# Side-chain changes in a minibinder against a DsbD N-terminal domain protein

The target is the thiol:disulfide interchange protein DsbD N-terminal domain-containing protein from Acidobacteriaceae.

Target sequence, possibly a single domain of the protein: MVSVLLLLGCAAAGAQDLPANQAIQSSRGTPSSVTFLFPEQVSIPAGKPAPVDLHFRVADGLHINSHTPREKSLIPTNLAVVEMNALKVTGVEFPSGTDYAFAFAPSEKLSVYSGEFVLHAHLAAPAGQYLLQASLRYQACDSRSCYPPKTIPVAIDVIAK

Starting minibinder, 63 residues: QEEEEEENEPPFLWFDEETDSYYFYVFVDGRFELHSFPADGLTREQAERKARRMRRRIRRARQ

Predicted structure:
Amino acid sequence: MVSVLLLLGCAAAGAQDLPANQAIQSSRGTPSSVTFLFPEQVSIPAGKPAPVDLHFRVADGLHINSHTPREKSLIPTNLAVVEMNALKVTGVEFPSGTDYAFAFAPSEKLSVYSGEFVLHAHLAAPAGQYLLQASLRYQACDSRSCYPPKTIPVAIDVIAK
Amino acid sequence: QEEEEEENEPPFLWFDEETDSYYFYVFVDGRFELHSFPADGLTREQAERKARRMRRRIRRARQ
Repeated sequence: MVSVLLLLGCAAAGAQDLPANQAIQSSRGTPSSVTFLFPEQVSIPAGKPAPVDLHFRVADGLHINSHTPREKSLIPTNLAVVEMNALKVTGVEFPSGTDYAFAFAPSEKLSVYSGEFVLHAHLAAPAGQYLLQASLRYQACDSRSCYPPKTIPVAIDVIAK
Repeated sequence: QEEEEEENEPPFLWFDEETDSYYFYVFVDGRFELHSFPADGLTREQAERKARRMRRRIRRARQ
């Protein structure tokens, strides 16, 4: 007669790790390094160019290259616009960067944005309603590392009247 | 001494998912140069050590 009952107590190692997917997009100096703030909707006069201010924020402790970095190898901040209909973007004005230098090369100034910055987009459309779709490409660094280049969406309802 | 100075200069390294590669800048000849290597399953720490070795070799080759 066979009687073998060995119950090995399985140590239930509690899941010691949280799901990894949730940690990547935290608010602590994470890949969400630049945020589009406002506006979500604008009104412009129909039939003539009008300026629209696009407000962004670079997270504290980070900087991004300006639109015109001093070195060609540096990734500029750029706004790519999708023009699908009668709404035209006749120009985008980027602010001048400010000087930044890493501690190891204090005489070598980068041209950067930090904190809040504003792009001036010039829009023109006939009377109507439109969706302006654009994307901001940038690369953020802190004093110790650089993050992957990123693209964030910019979407604005435009009312021309 | 040399190792201490190199530790104070970060490699400015990031991983690019599209190319499965690490990218980093080397400051050499008064400018930033962009360099890369395949990730090949390296950890972040291993990639940083590789980037620092490549940086040293690049700078020596420019002397």

All structures and binding effects here are computed, not measured, and may be mistaken.

## The strands and the N-terminal helix

Round 1 makes W14V/F32Y in the binder. W14, on the first strand, lies against target Q139 and the stretch from C146 to P149. F32, on the third strand, contacts target F102 and L110, and its backbone hydrogen-bonds to S73. Our model suggests that the pair greatly hinders recognition of the target, so the starting design remains the current lead. No reliable bound arrangement emerges. Valine probably cannot cover the surface that tryptophan does, but the effects of the two mutations cannot be separated.

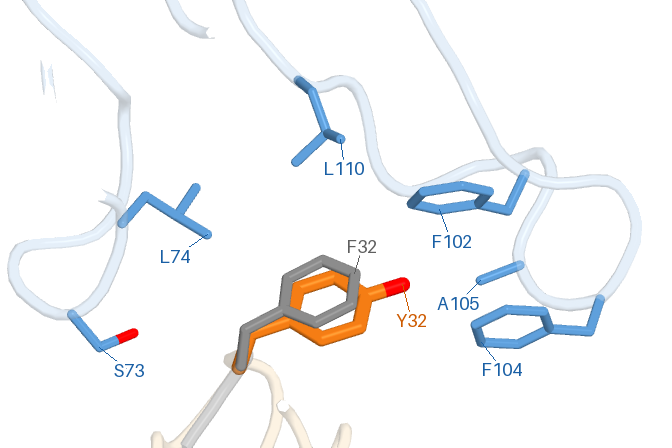
F32Y laid onto the earlier pose, with the old side chain gray, the new one orange, and target S73, L74, F102, F104, A105 and L110 blue. These views use one predicted model apiece and draw its polar contacts as dashes; the description keeps to bonds found in a majority of the models.

Round 2 tests F32L alone, removing the ring that meets target F102 and L110. It seems that this mutation, placed in the current lead, is unfavorable to predicted binding, and it is dropped. The binder shifts, with L32 keeping the backbone bond to target S73 but resting on L74. The new packing apparently fails to repay what is lost.

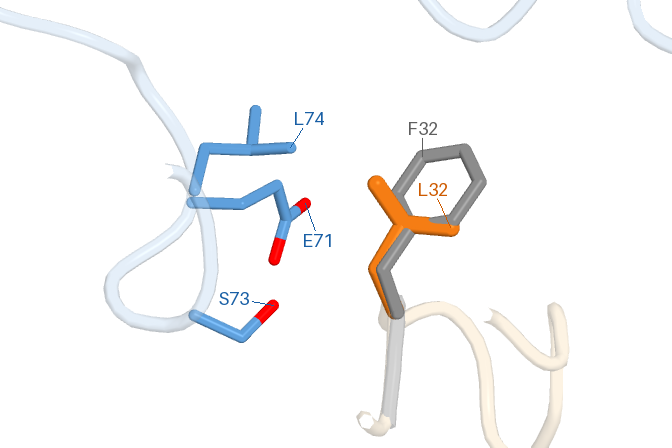
F32L near target E71, S73 and L74, with the old binder laid onto the new pose.

Round 3 introduces N8E in the binder's first helix, where asparagine has no lasting contact with the target. For this variant, modelled binding deteriorates sharply, and N8 stays. The binder can no longer be placed with confidence, which direct contacts do not explain. Another negative charge in a glutamate-rich stretch may disturb the helix or the loop after it.

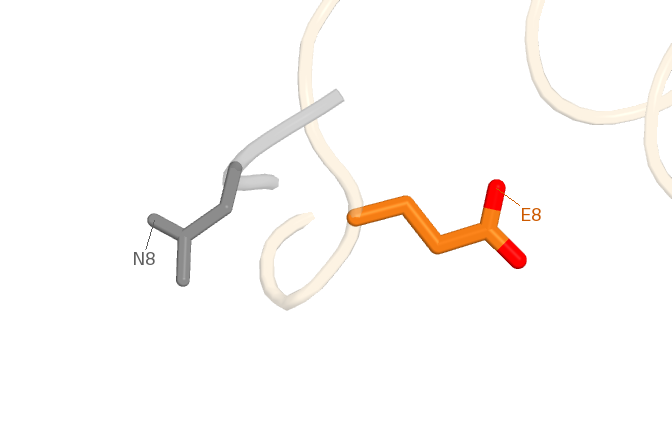
N8E laid onto the earlier pose, with no target residue close enough to draw.

Round 4 combines P10D/F32Y. Binder P10 sits in a loop against target F104 and R144, while F32 meets target S73, F102 and L110. The resulting complex is predicted to be far looser than with the current lead, and both mutations are discarded. Its geometry is uncertain. Loss of proline's rigidity or the added tyrosine hydroxyl near nonpolar residues could each contribute.

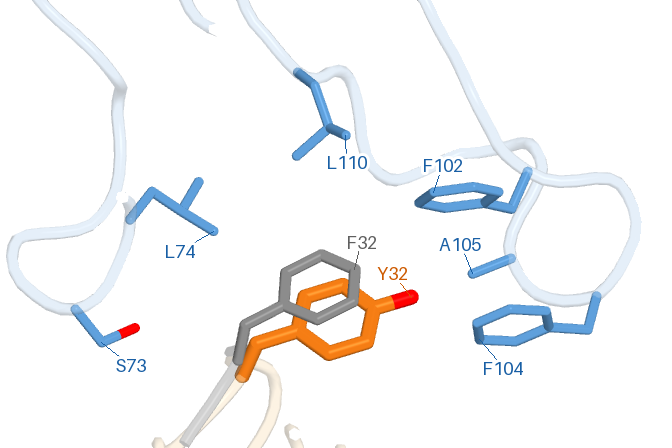
F32Y overlaid on the earlier pose beside target S73, L74, F102, F104, A105 and L110.

## The surface around target F104

In round 5 the binder is changed by F27L, on the second strand, where phenylalanine rests against target F104, A105 and E108. What follows for predicted binding is severe impairment, so F27 is retained. The variant finds no well-defined position on the target. Leucine preserves nonpolar character, which suggests that the ring's size or flat face matters.

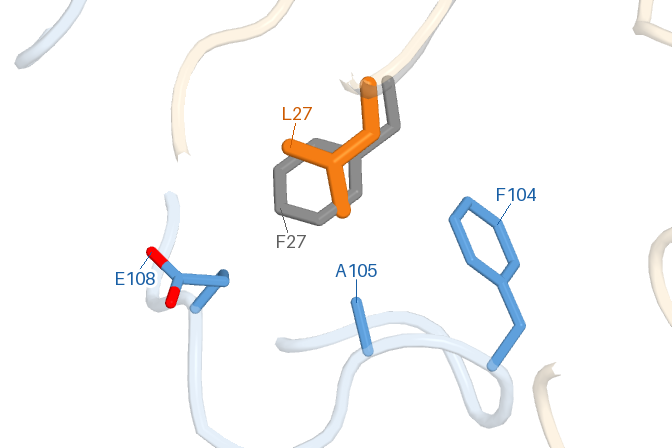
F27L laid onto the earlier pose, with target F104, A105 and E108.

Round 6 tries F27M, offering a flexible chain to the same target residues. Our model suggests that this mutation strongly hinders recognition, and the current lead is unchanged. Again there is no dependable structure. Taken together, leucine and methionine imply that this site needs more than hydrophobicity, probably an aromatic ring.

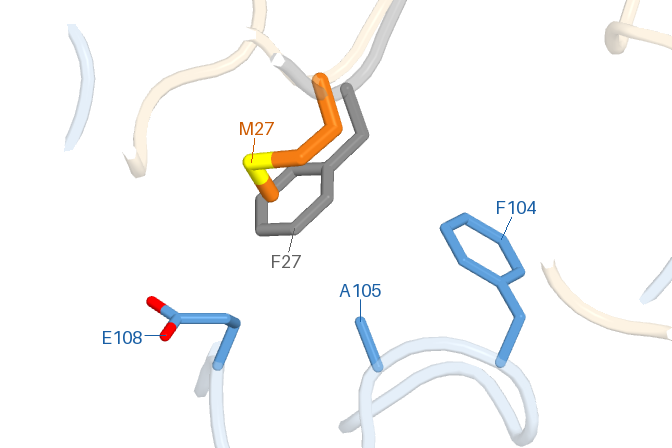
F27M laid onto the earlier pose, with target F104, A105 and E108.

Round 7 makes F12M in the binder's loop, where the ring spans target F102, F104 and R144 to C146. The mutation seems inconsequential for predicted binding and is not adopted. The binder shifts, and M12 keeps target F102, F104 and C146 while releasing R144 and S145. Elsewhere, binder F32 gains target E108 and binder F27 loses target F104. These changes may roughly balance, and a ring appears dispensable at position 12.

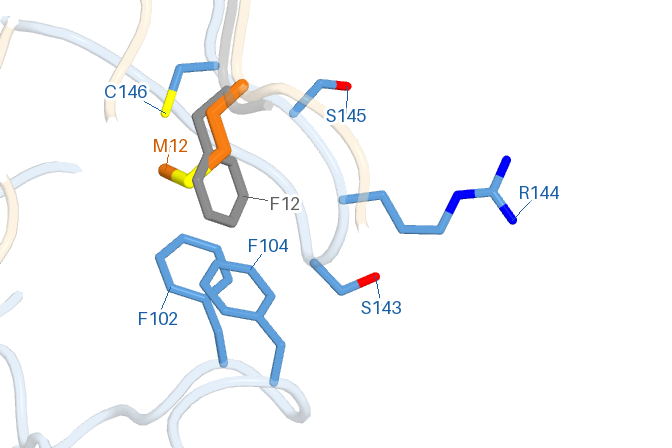
F12M among target F102, F104 and S143 to C146.

Round 8 pairs E9L/L34V. Binder E9 leans on target F104 from the loop, and L34, on the third strand, only grazes target S73. The complex bearing both mutations is expected to be much looser than with the current lead, and neither is kept. With no trustworthy structure, this round alone cannot show which is responsible.

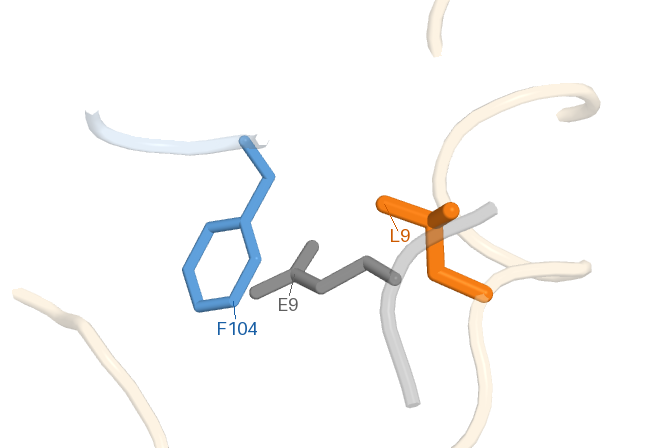
E9L laid onto the earlier pose beside target F104.

In round 9 the binder receives P10R, replacing the proline that touches target F104 and R144. The computed consequence is a large impairment of binding, and P10 stays. No clear binding mode remains. Arginine may loosen the loop and repel target R144; since the aspartate variant also lacks proline, loss of the ring is a plausible common cause.

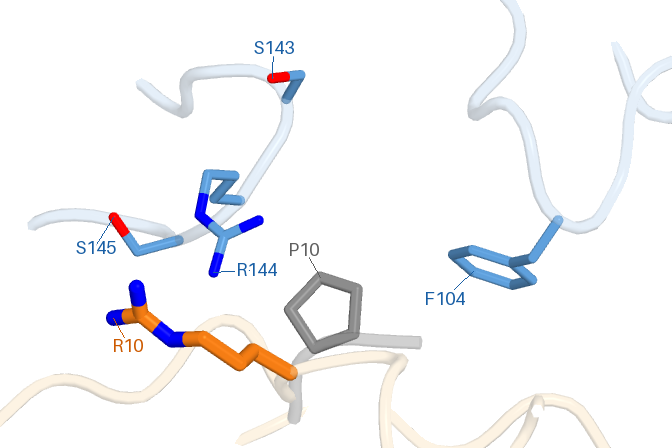
P10R laid onto the earlier pose, with target F104, S143, R144 and S145.

## The first two strands and the preceding loop

Round 10 places L13E on the binder's first strand, where leucine only brushes target C146. Our model suggests that it severely hinders recognition, and it is rejected. The binder's placement becomes unreliable. So marginal a contact hardly accounts for this, and leucine may instead support the binder's own fold in a way that a charged residue cannot.

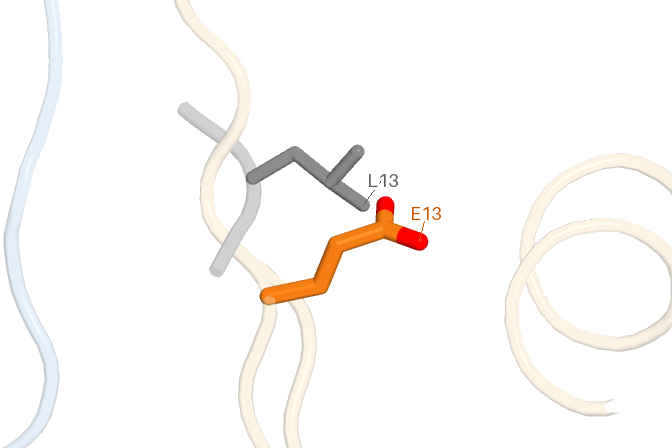
L13E, with no target residue near enough to show.

Round 11 makes F15H/Y25N. Binder F15, on the first strand, lightly touches target P148. Y25, on the second, contacts target S73 and L74 and hydrogen-bonds to the S73 backbone. In the current lead, the pair seems highly unfavorable to predicted binding and is set aside. No convincing complex results. Asparagine is probably too short to reach tyrosine's partners, although F15H may share the blame.

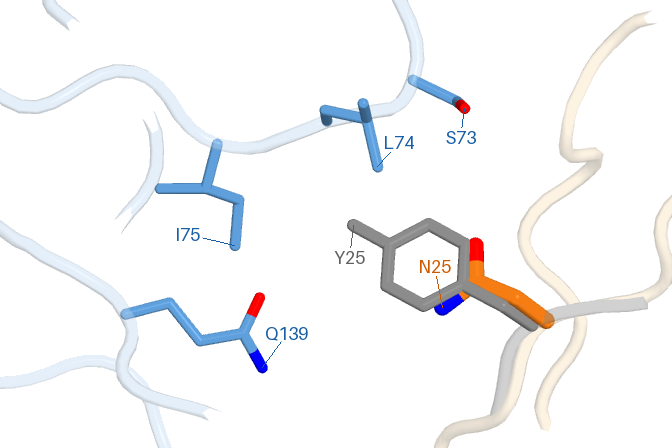
Y25N laid onto the earlier pose, with target S73, L74, I75 and Q139.

Round 12 isolates E9L, at the loop position that leans on target F104. For this variant, predicted binding deteriorates, and E9 is retained. The bound arrangement is unresolved, so contacts cannot explain why a nonpolar residue does worse beside a phenylalanine. The loss is milder than with E9L/L34V, suggesting that L34V carries a cost of its own.

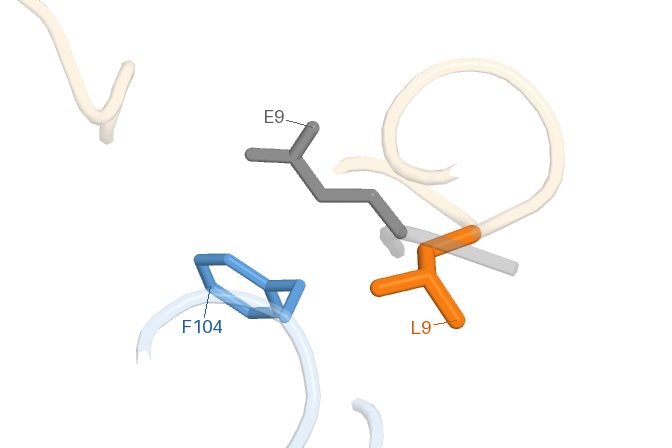
E9L beside target F104.

Round 13 tests W14Y, shrinking the aromatic group that covers target Q139 and C146 to P149. The modelled complex is likely looser than with the current lead, so W14 stays. The binder docks differently, with Y14 against target Q133 and P153 and hydrogen-bonded to Q133 and the V154 backbone. The broad indole of tryptophan probably helps hold the binder at the original, proline-rich patch.

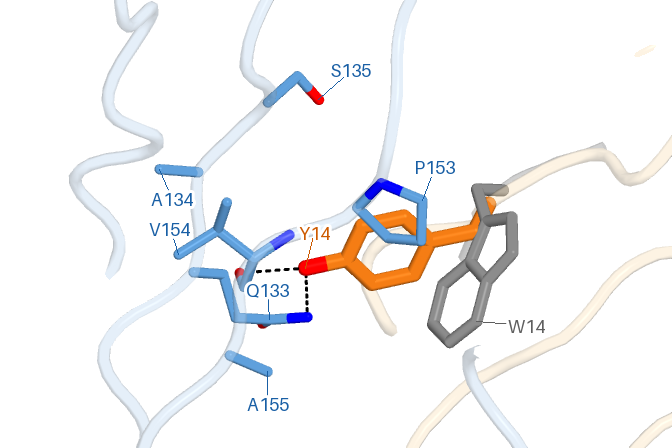
W14Y near target Q133 to S135 and P153 to A155, with the old binder laid onto the new pose.

## The third strand and positions outside the interface

In round 14 the binder is changed by F32I, replacing the residue that contacts target F102 and L110 and bonds through its backbone to S73. What follows for predicted binding is enhancement, and this variant becomes the current lead. I32 lies against target E71 and L74, and its backbone now hydrogen-bonds to E71 as well as S73.

Its neighbors also adjust. Binder Y25 leaves target S73, hydrogen-bonds to Q139 and touches C146. Binder F27 gains target F102, while W14 loses target C146. Because leucine has the same size yet does worse than phenylalanine, shape is the likelier explanation: isoleucine branches at the beta carbon, which favors strand geometry and may align the backbone with the target's loop.

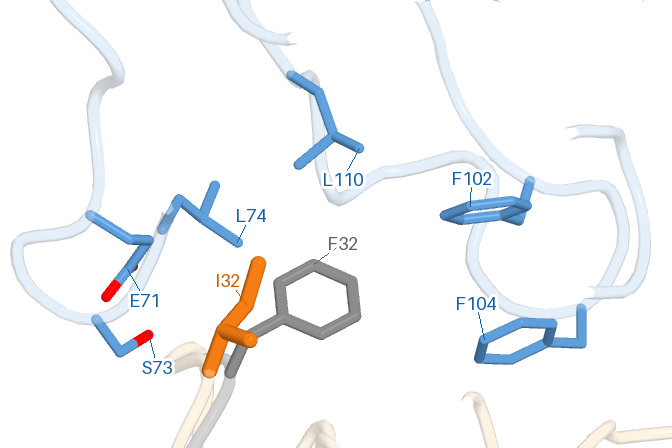
F32I with target E71, S73, L74, F102, F104 and L110.

Round 15 adds P11I/E45A, in the binder's loop and second helix respectively, where neither original residue makes steady contact with the target. Our model suggests that the pair enhances recognition, and both join F32I in the current lead. The new residues form no lasting contacts either, so the interface does not explain the gain. Removing proline may relax the approach to the first strand, and alanine suits a helix, but neither mutation can be credited separately.

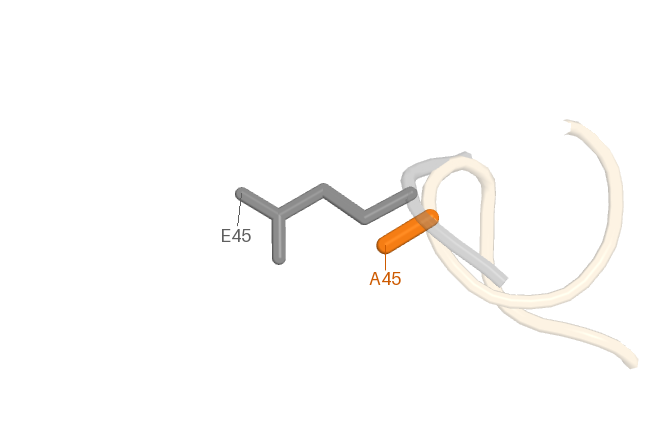
E45A, with no target residue close enough to draw.

Round 16 makes L34Y, enlarging the third-strand residue that grazes target S73. It seems that this mutation is strongly unfavorable to predicted binding, and it is not carried forward. Y34 reaches target S73 and I75, and binder W14 regains C146. However, binder F27 loses target A105, and I32 loses its backbone bond to target E71. The bulky ring may wedge the strand away, gaining contact at the expense of more useful interactions.

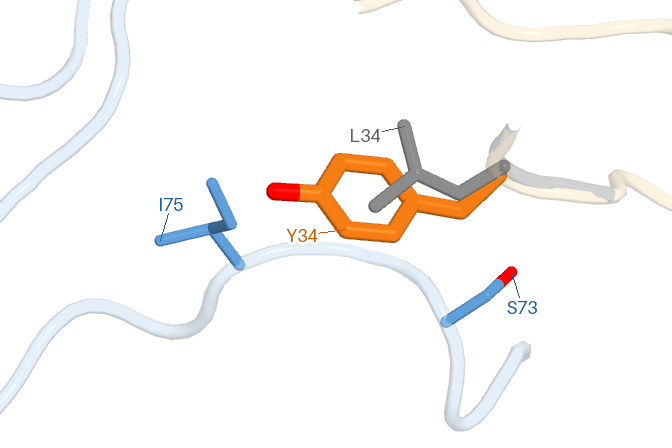
L34Y beside target S73 and I75.

Round 17 tries L34R at the same leucine next to target S73. For this variant, computed binding deteriorates greatly, and L34 remains. The binder has no reliable placement. Results with tyrosine, arginine and, less directly, valine suggest that leucine's particular size and nonpolar shape suit this position, despite its scant contact.

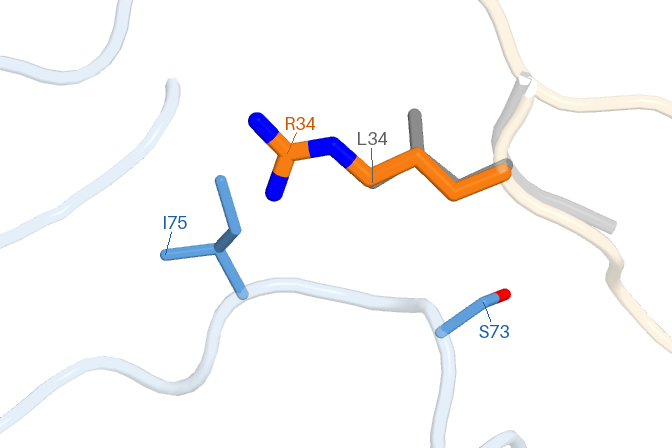
L34R laid onto the earlier pose, with target S73 and I75.

Round 18 introduces R31N on the binder's third strand, where arginine only skims target E71 and E108. The complex is predicted to be about as tight as with the current lead, which keeps R31. N31 makes the same faint contacts. The positive charge apparently contributes little, even with these glutamates nearby.

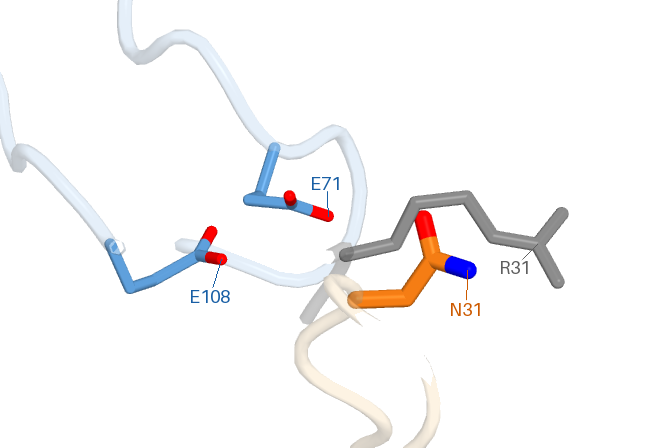
R31N near target E71 and E108.

## The loop facing target F102 and C146

In round 19 the binder is changed by F12L, at the loop residue spanning target F102, F104 and R144 to C146. The predicted result is enhanced binding, and the mutation enters the current lead. L12 keeps all of these partners, so the contacts alone do not explain the gain. Compact, branched leucine may fit more comfortably than a ring while holding R144 and S145, which methionine releases. Methionine is tested only in the starting design, however, so that comparison is indirect.

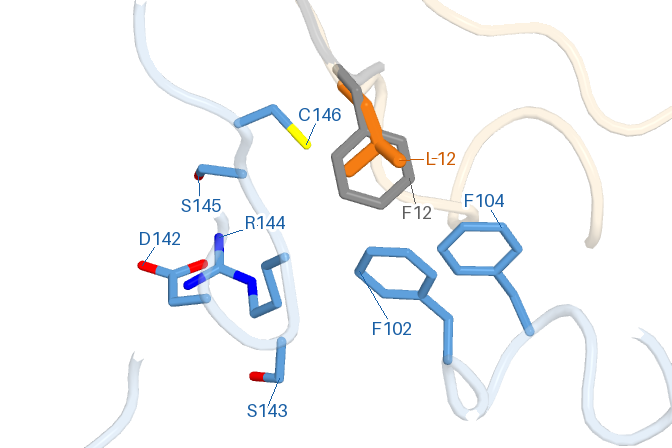
F12L among target F102, F104 and D142 to C146.

## The interface as a whole

The best design overall carries P11I/F12L/F32I/E45A. It is predicted to bind far better than the starting design, and its interface is modelled with confidence.

Final sequence: QEEEEEENEPILLWFDEETDSYYFYVFVDGRIELHSFPADGLTRAQAERKARRMRRRIRRARQ

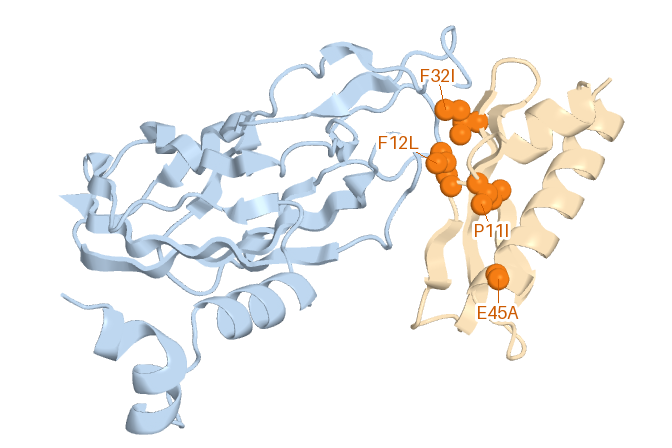
The whole final complex, with the target pale blue, the binder pale orange and the side chains that differ from the start as orange spheres.

The predictions favor a largely nonpolar face that covers several target loops at once. Binder E9, P10, L12 and F27 gather around target F104, with L12 and F27 also meeting F102. Among the residues tried, glutamate is preferred at position 9, rigid proline at 10, leucine at 12 and an aromatic ring at 27. Position 14 favors tryptophan, which in the final complex covers target Q139 and C146 to P149.

Toward the target's E71 to L74 loop, the predictions favor beta-branched isoleucine at binder position 32, with backbone hydrogen bonds to E71 and S73 and packing against E71, L74 and E108. Binder Y25 links target L74, C146 and Q139 and appears worth keeping, although it is never mutated alone. Position 31 tolerates asparagine, and P11I/E45A helps as a pair without steady target contact.

The predictions disfavor smaller side chains at binder positions 14 and 27, leucine at 32, and a bulky or charged residue at 34. They also disfavor glutamate in place of N8 or L13, so a position with little target contact is not necessarily free to change.